Side-chain replacements in a minibinder against an IrrE N-terminal-like domain

The starting design is a 91-residue helical minibinder that lays its third and fourth helices against strands and loops of an IrrE N-terminal-like domain-containing protein from Lactococcus.

Target sequence: MHQTLKEIIKDLGIDIVIAYGIGRDGLYLPETDTIFIREGLTDIQMHNVLLHELGHLILKHADTPLSSPCYHMKQESQADDFWIEALAKEYLSKFEGQPEYVDVYKFLSVYQIELNYYDKAKHILTKLMLESFA

Starting binder sequence: NKTLFEHAMIMGNDFVREVRKKYKVKEKHVDDFLSELSRRAGKPGIPQKQVLKDFVDTSFMFAGATGVPEDFVVPLIIKLLDKFIAAVAAQ

Predicted starting complex, target first:
């Protein structure tokens, strides 16, 4: 999974660098064309961080601390939508057919996603299942 | 014209100066930061992008060692990266 994600990021011209002093899990700085990642993340945590930062890149977010709190909250919500949707698509692709329902708690557990994302994950999974019936 | 090394050290000194306007930091940590930046930026043939990455990395190590908040450090890093890029492009 994250090997393919690393390849996508590399093809976009973005480096991935471990920053040993960083306190946050990840940070994309366009000035450097680099995603800085905190040391010590598990493979799943690294994957989720890379999806989050890629979401900002694809949606062309400006991630600056000088932005208004409302603008920052909107950008983080949109990035969360992106990486949760990417994981949800991957999760649903593991089924041989169209599942009639999906256990949201199981999805969150598989990808080590915090429970505060339950409502967002439920919405996204429901949306994707409805799209597959179109 | 200034070398990439000279631009890097100007950027590092500007970083320390801006931090010290608001935070008390021990001289040891300043010395460690500038020494490490000098060591990395002084490598022969180093590309500009690598100098920028090394400045970012060493700045985070400094923030971690001193307790200066990342909410202060990140905007300062961005400002100084932009200044560096503009200065190098102008010469």
């Amino acid at each position: 999974m994250h090997q393919t994600l690393k390849e996508i990021i590399k093809d976009l011209g973005i480096d991935i660098v471990i920053a040993y002093g960083i306190g946050r899990d990840g940070l994309y700085l366009p000035e450097t064309d680099t995603i800085f990642i905190r040391e010590g993340l598990t493979d799943i945590q690294m994957h989720n961080v890379l999806l989050h930062e890629l979401g900002h890149l694809i949606l062309k977010h400006a991630d600056t601390p000088l932005s208004s709190p409302c603008y920052h909250m909107k950008q983080e919500s949109q990035a969360d939508d992106f990486w949760i949707e990417a994981l949800a698509k991957e999760y649903l692709s593991k089924f041989e057919g169209q599942p009639e329902y999906v256990d949201v708690y199981k999805f969150l557990s598989v990808y080590q996603i915090e429970l505060n994302y339950y409502d967002k994950a439920k919405h996204i999974l429901t949306k994707l299942m409805l799209e597959s019936f179109a | 014209n200034k070398t990439l090394f000279e631009h890097a050290m100007i950027m590092g000194n500007d970083f320390v100066r801006e931090v010290r306007k608001k935070y008390k930091v021990k001289e040891k940590h300043v010395d460690d930061f500038l020494s490490e930046l000098s060591r990395r930026a002084g490598k022969p043939g180093i590309p500009q992008k690598q100098v920028l990455k090394d400045f970012v990395d060493t700045s985070f190590m400094f923030a971690g060692a001193t307790g200066v908040p990342e909410d202060f450090v990140v905007p300062l890093i961005i400002k100084l990266l932009d200044k560096f890029i503009a200065a190098v492009a102008a010469q």

The binder's Val56, Phe60, Val74 and Ile78 cover a hydrophobic patch that includes the target's Ile22, Leu27, Leu29 and Phe36. Around it, the binder's Lys49, Lys53 and Glu70 form salt bridges with the target's Asp33, Asp15 and Arg24, respectively. All structures and binding effects here are computed, not measured, and may be mistaken. Each variant is built on the best design so far, called the incumbent.

V56M replaces the binder valine that rests on the target's Leu29 and Phe36. Judged against the incumbent, this variant's predicted hold on the target is far looser. No reliable pose emerges. Methionine is also hydrophobic, so its extra length is the likelier problem.

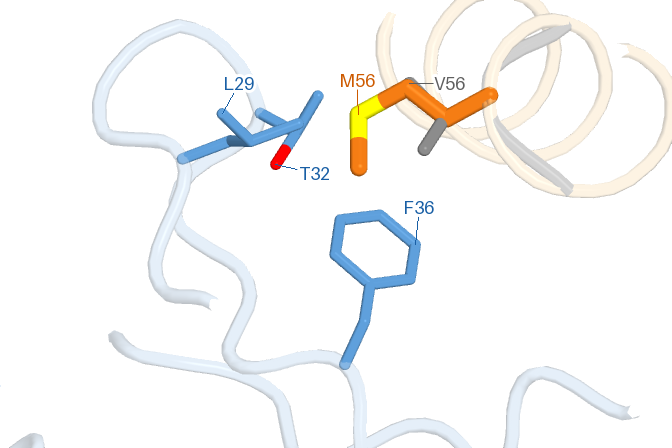
V56M overlaid on the incumbent's pose near the target's Leu29, Thr32 and Phe36, with the old side chain gray, the new one orange and target residues blue. Dashes in these pictures mark polar contacts in a single prediction; a bond that most other predictions lack is treated as absent in the text.

I77M and I85R change two isoleucines on the binder's fourth helix, one grazing the target's Leu29 and the other lying against its Glu31. Assuming the binder acquires both, the complex is expected to be less stable. Met77 finds no lasting contact, and Arg85 only brushes Glu31, forming no salt bridge. The binder's Glu70 and Leu81 gain packing on the target's Gly23 and Thr32, apparently too little to compensate.

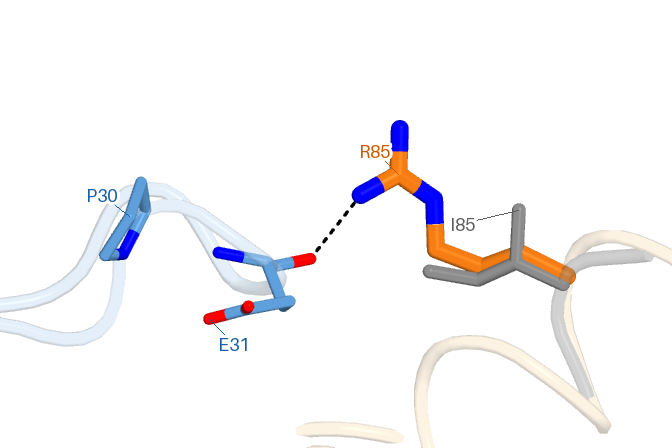
I85R near the target's Pro30 and Glu31.

G64P replaces a glycine in the binder's third helix that lightly touches the target's Gly21. In terms of binding, it presumably makes the binder far inferior to the incumbent. The complex cannot be modelled with confidence. Proline lacks the backbone NH that helices use for hydrogen bonding, and may distort this helix or crowd the target's loop.

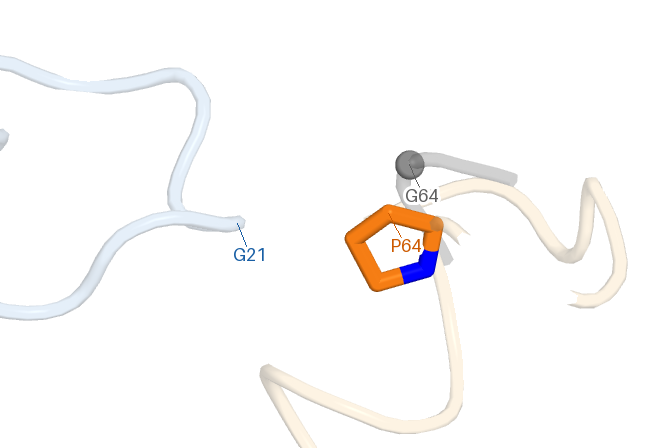
G64P beside the target's Gly21.

L80Q puts a polar side chain in place of a binder leucine that has no steady contact with the target. Predicted binding under L80Q is impaired. The pose becomes uncertain, which the contacts do not explain.

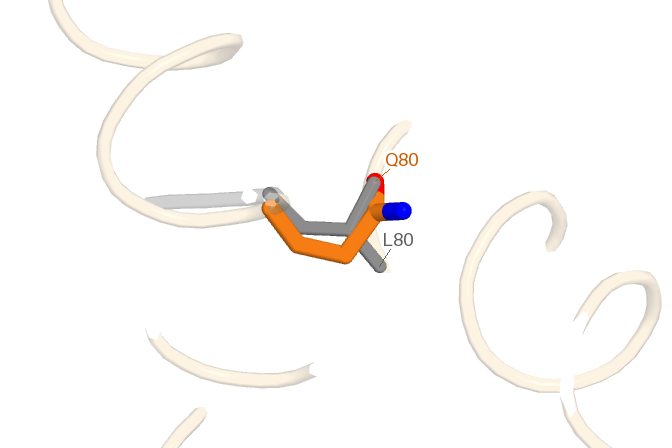
L80Q, with no target residue close enough to draw.

K53S shortens the binder lysine that both packs against the target's Asp15 and pairs with its charge. The variant's computed hold is much looser than the incumbent's. It has no dependable pose. Serine offers neither reach nor charge, suggesting that the salt bridge helps anchor this edge of the interface.

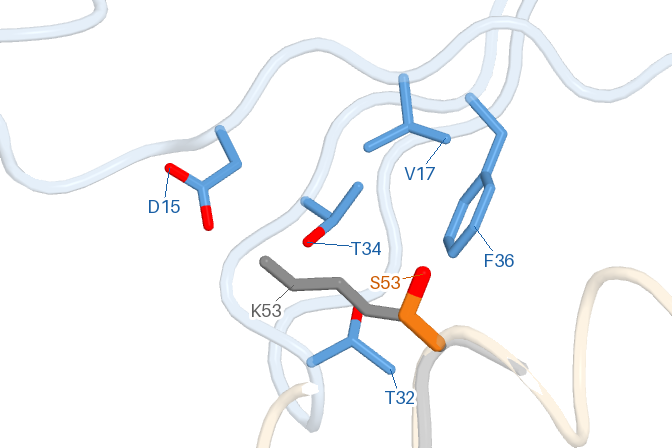
K53S overlaid on the incumbent's pose near the target's Asp15, Val17 and Thr32.

F60L and E70A come together. The binder's Phe60 sits on the target's Gly21, Ile22 and Leu27, while its Glu70 hydrogen-bonds to the backbone of the target's Gly23 and pairs with Arg24. With both replacements, the complex is predicted to be much less stable. Its arrangement is unresolved, and either the lost ring or the lost carboxylate could be responsible.

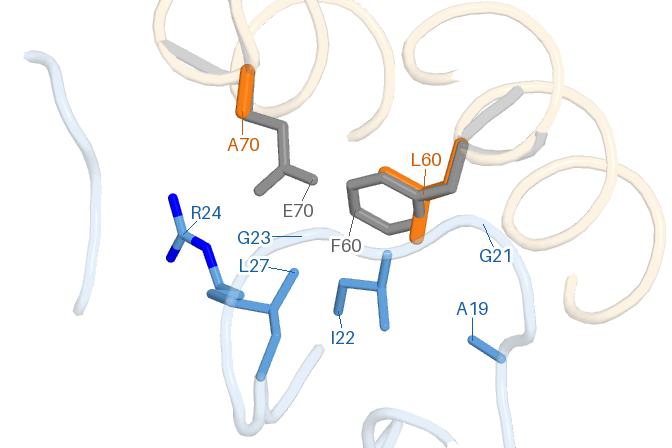
F60L and E70A overlaid on the incumbent's pose near the target's Ile22, Gly23, Arg24 and Leu27.

K49R, D57Y and E70N alter the binder lysine paired with the target's Asp33, an aspartate skimming the target's Ile18 to Tyr20, and the glutamate paired with its Arg24. For binding, the set presumably leaves the binder far inferior to the incumbent. No trustworthy pose results. Arginine keeps its predecessor's charge, whereas tyrosine adds bulk and asparagine gives up a charge, but their effects cannot be separated.

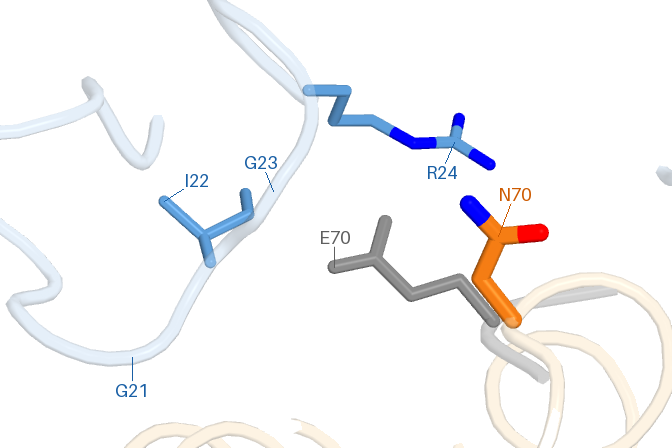
E70N overlaid on the incumbent's pose beside the target's Gly21 to Arg24.

V56F, D57Q and F60L rework the binder's third helix, where Val56 meets the target's Leu29 and Phe36, Asp57 grazes Ile18 to Tyr20, and Phe60 covers Gly21, Ile22 and Leu27. Modelled binding is severely impaired. The binder has no well-defined placement. Crowding at position 56 would agree with V56M, although the other replacements may contribute.

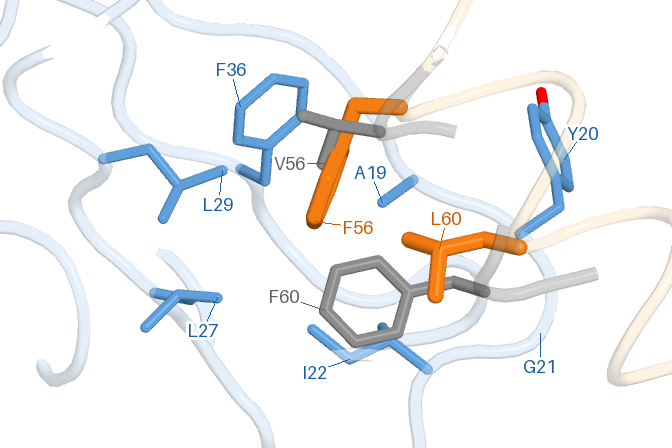
V56F and F60L near the target's Ile22, Leu27, Leu29 and Phe36.

F60W enlarges the binder ring that lies on the target's Gly21, Ile22 and Leu27. Judged against the incumbent, the predicted hold is far looser. A credible pose is lacking. Tryptophan is probably too large for a space that phenylalanine fits, so aromatic character alone seems insufficient.

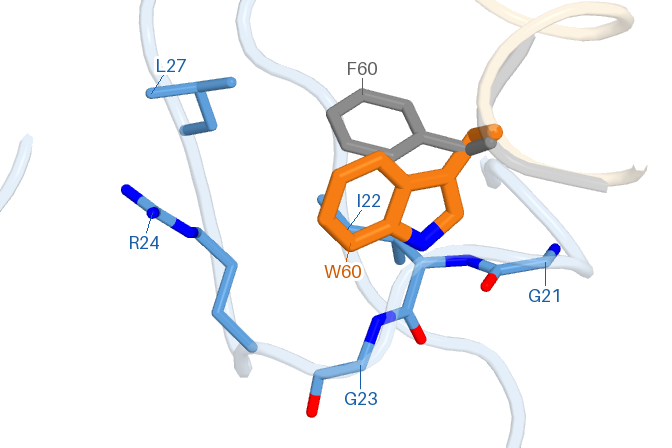
F60W overlaid on the incumbent's pose near the target's Gly21, Ile22 and Leu27.

K49I, E70Q and I85H replace the binder's partners for the target's Asp33, Arg24 and Glu31, respectively. Assuming the binder acquires all three, the complex is expected to be much less stable. The prediction settles on no clear pose. Removing charges from opposite edges of the interface is a plausible cause, though no replacement is isolated here.

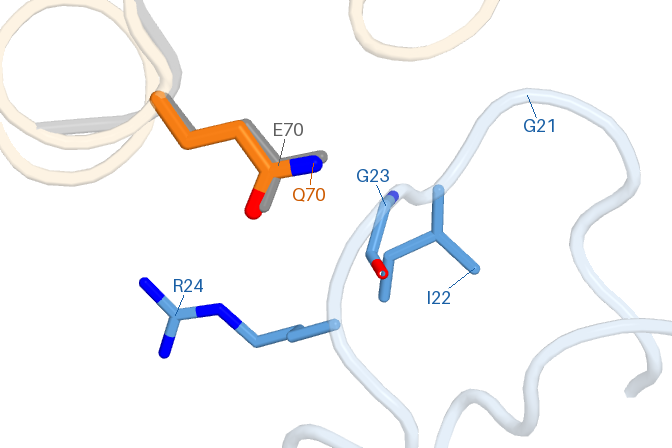
E70Q overlaid on the incumbent's pose beside the target's Gly21 to Arg24.

E70Q alone turns the binder carboxylate that engages the target's Gly23 backbone and Arg24 into an amide. In terms of binding, it presumably makes the binder far inferior to the incumbent. Again the pose is unreliable. Glutamine keeps glutamate's length without its charge, which suggests that a side chain this long needs the salt bridge to be accommodated.

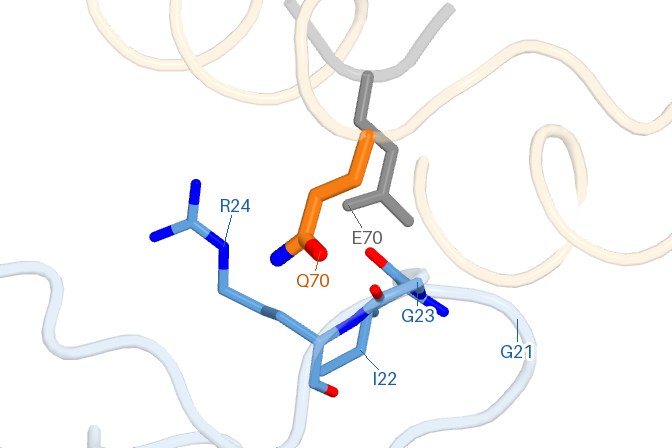
E70Q beside the target's Gly21, Ile22, Gly23 and Arg24.

E70S puts a small hydroxyl side chain in place of the same binder glutamate, the partner of the target's Gly23 and Arg24. Predicted binding under E70S is improved, and this variant becomes the incumbent. Ser70 packs against Gly23 without the former hydrogen bond or salt bridge, and the binder's Lys53 gains contact with the target's Thr32. Charge at position 70 is therefore dispensable. A short side chain may let the helix settle closer to the loop, a benefit that other replacements could have masked in the alanine and asparagine variants.

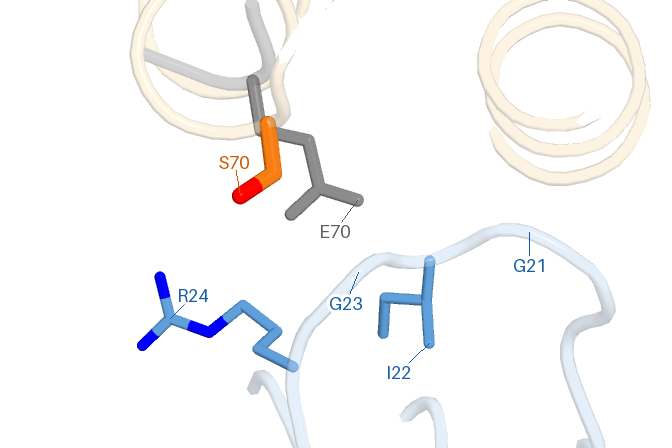
E70S beside the target's Gly21, Ile22, Gly23 and Arg24.

H7L, S70E and D82R change a binder histidine with no lasting target contact, the serine resting on the target's Gly23, and an aspartate close to the like charge of the target's Glu31. This variant's computed hold is far looser than the incumbent's. No convincing pose is found. Restoring glutamate undoes the previous gain, but the starting design tolerated it, so the other replacements or their combination probably matter too.

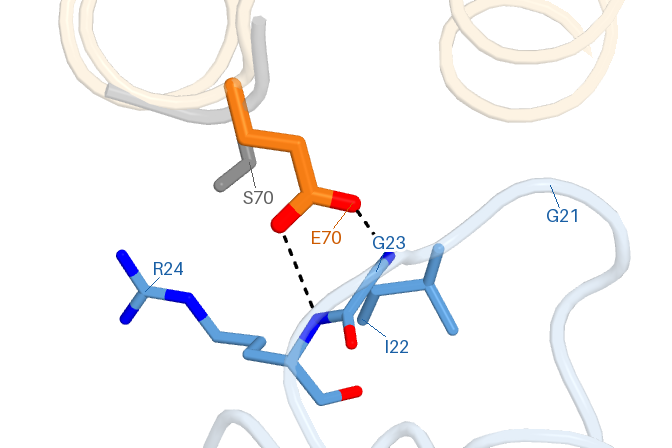
S70E beside the target's Gly21 to Arg24.

K49T, G64N and I78K replace the binder lysine on the target's Thr32 and Asp33, the glycine near its Gly21, and the isoleucine on its Leu29. With these replacements, the complex is predicted to be much less stable. The binder's placement is uncertain. A lost salt bridge, added bulk beside the loop and a charge on the hydrophobic patch are all possible causes.

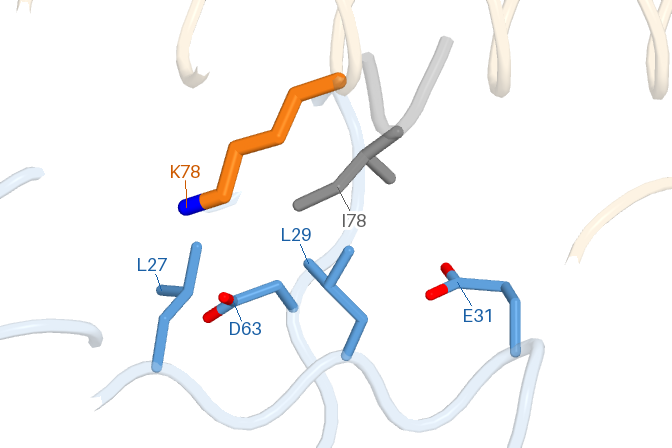
I78K near the target's Leu27, Leu29, Glu31 and Asp63.

D57L and D82R replace two binder aspartates, one just reaching the target's Ile18 and Ala19 and the other near its Glu31. For binding, the pair presumably makes the binder superior to the incumbent, and both are carried forward. Leu57 packs on the target's Ala19 and Phe36, extending the hydrophobic contact. Arg82 lies against Glu31 and forms a salt bridge, turning likely repulsion into attraction. Both changes make chemical sense, but their shares are unknown, and D82R also appeared in an unfavorable combination.

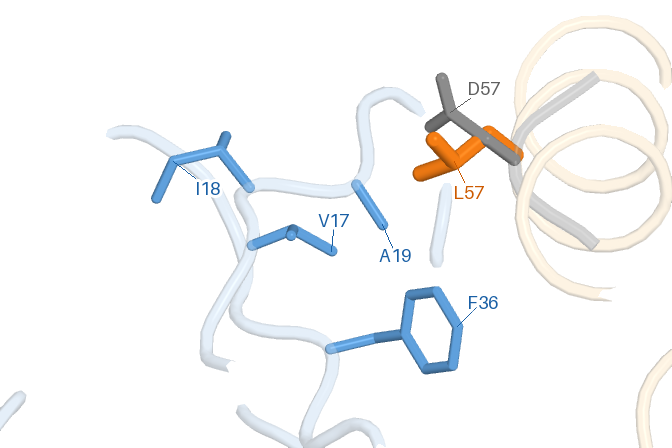
D57L near the target's Val17, Ile18, Ala19 and Phe36.

M61A, S70D and L80Q change the binder methionine whose backbone hydrogen-bonds to that of the target's Tyr20, the serine on the target's Gly23, and the leucine with no steady target contact. Modelled binding is improved, and all three pass into the new incumbent. Ala61 keeps the backbone bond, and Gln80 still makes no lasting contact. Asp70 packs on Gly23, hydrogen-bonds to its backbone and pairs with Arg24, while the binder's Phe60 and Val74 gain packing on the target's Ala19 and Arg24. Aspartate plausibly combines a short reach with a useful charge, though it is not tested alone. L80Q was unfavorable by itself, so its inclusion does not show that it helps.

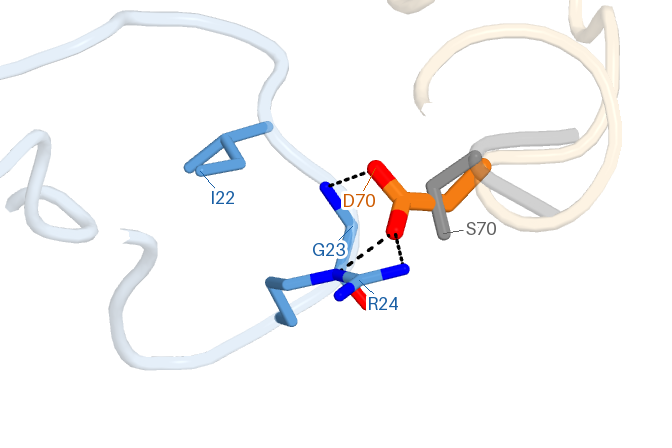
S70D beside the target's Ile22, Gly23 and Arg24.

D71N and L81M replace a binder aspartate that brushes the target's Arg24 and a leucine that rests on its Glu31. Judged against the incumbent, the predicted hold is neither firmer nor looser, so the incumbent stays. Asn71 loses the light contact, Met81 reaches the target's Leu29 as well as Glu31, and the binder's Asp70 gains packing on Arg24. These small shifts may cancel or simply matter little.

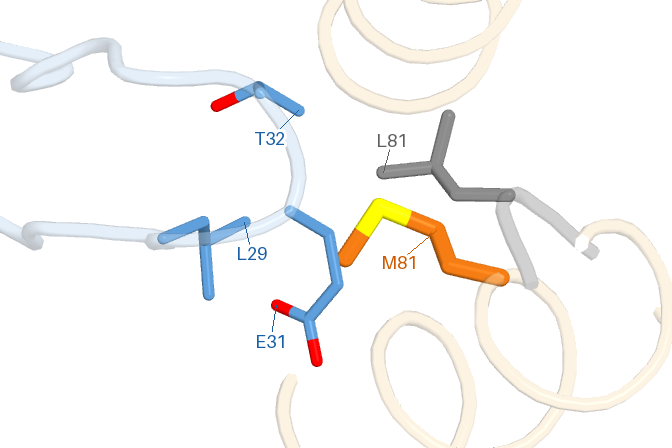
L81M near the target's Leu29, Glu31 and Thr32.

L57I and I77Y alter the binder leucine on the target's Ala19 and Phe36 and the isoleucine at the fringe of its Leu29. Assuming the binder acquires both, the complex is expected to be less stable. Ile57 meets the target's Val17 instead, and Tyr77 finds no steady partner, although the binder's Phe60 picks up the target's Gly21 and Phe36. Isoleucine branches nearer the backbone and may fill the space less well than leucine, but the tyrosine could also be responsible.

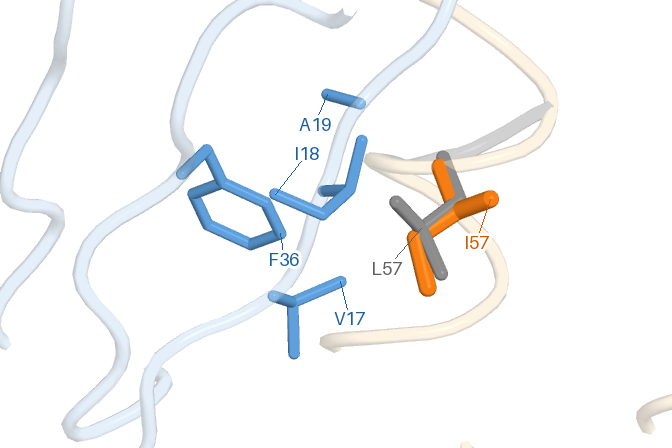
L57I near the target's Val17, Ile18, Ala19 and Phe36.

D71G and V74T replace the binder aspartate grazing the target's Arg24 and the valine lying on its Arg24 and Leu27. In terms of binding, they presumably leave the binder on par with the incumbent, which is retained. Gly71 makes no lasting contact, and Thr74 keeps only Leu27. The binder also loses Phe60's packing on the target's Ala19 and Asp70's hydrogen bond to its Gly23. Threonine's valine-like shape may explain the tolerance, and those lost contacts appear dispensable here.

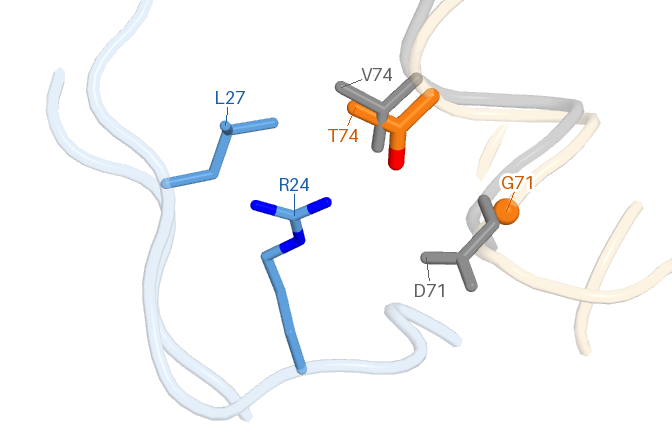
V74T and D71G near the target's Arg24 and Leu27.

The best design overall carries D57L, M61A, E70D, L80Q and D82R. It is predicted to bind far better than the starting design, and its interface is modelled with confidence.

Final binder sequence: NKTLFEHAMIMGNDFVREVRKKYKVKEKHVDDFLSELSRRAGKPGIPQKQVLKDFVLTSFAFAGATGVPDDFVVPLIIKQLRKFIAAVAAQ

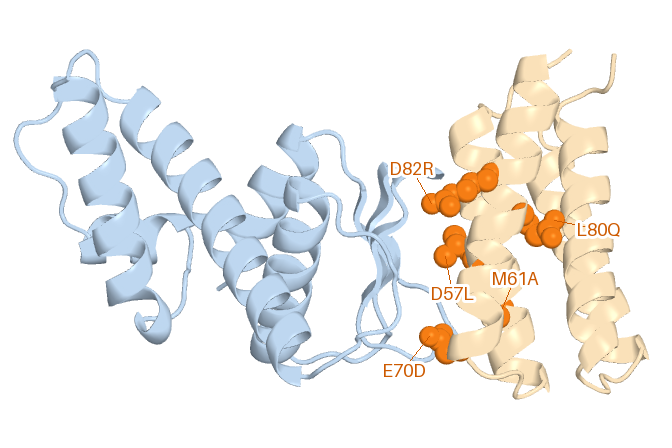
The final complex, with the target pale blue, the binder pale orange and side chains that differ from the start as orange spheres.

The predictions favor a closely fitted hydrophobic center on the binder: valine at 56 against the target's Leu29 and Phe36, leucine at 57 against Ala19 and Phe36, and phenylalanine at 60 against Ala19, Ile22 and Leu27. Binder Val74 and Ile78 continue that surface over the target's Leu27 and Leu29, while Leu81 and Ile85 rest on its Glu31.

Around the center, they favor complementary charges: binder Lys49 for the target's Asp33, Lys53 for Asp15, and Arg82 for Glu31. Binder position 70 does best with a short polar side chain beside the target's Gly23, either serine or an aspartate that also pairs with Arg24. Binder position 61 bonds to the target's Tyr20 through its backbone, so alanine suffices, and positions 71, 74 and 81 allow some variation.

The clearest things to avoid in the binder, each tested alone, are methionine at 56, tryptophan at 60, proline at 64, serine at 53 and glutamine at 70. The preferences at 49, 57, 78 and 82 are more tentative, because they rest on modelled contacts and combined replacements.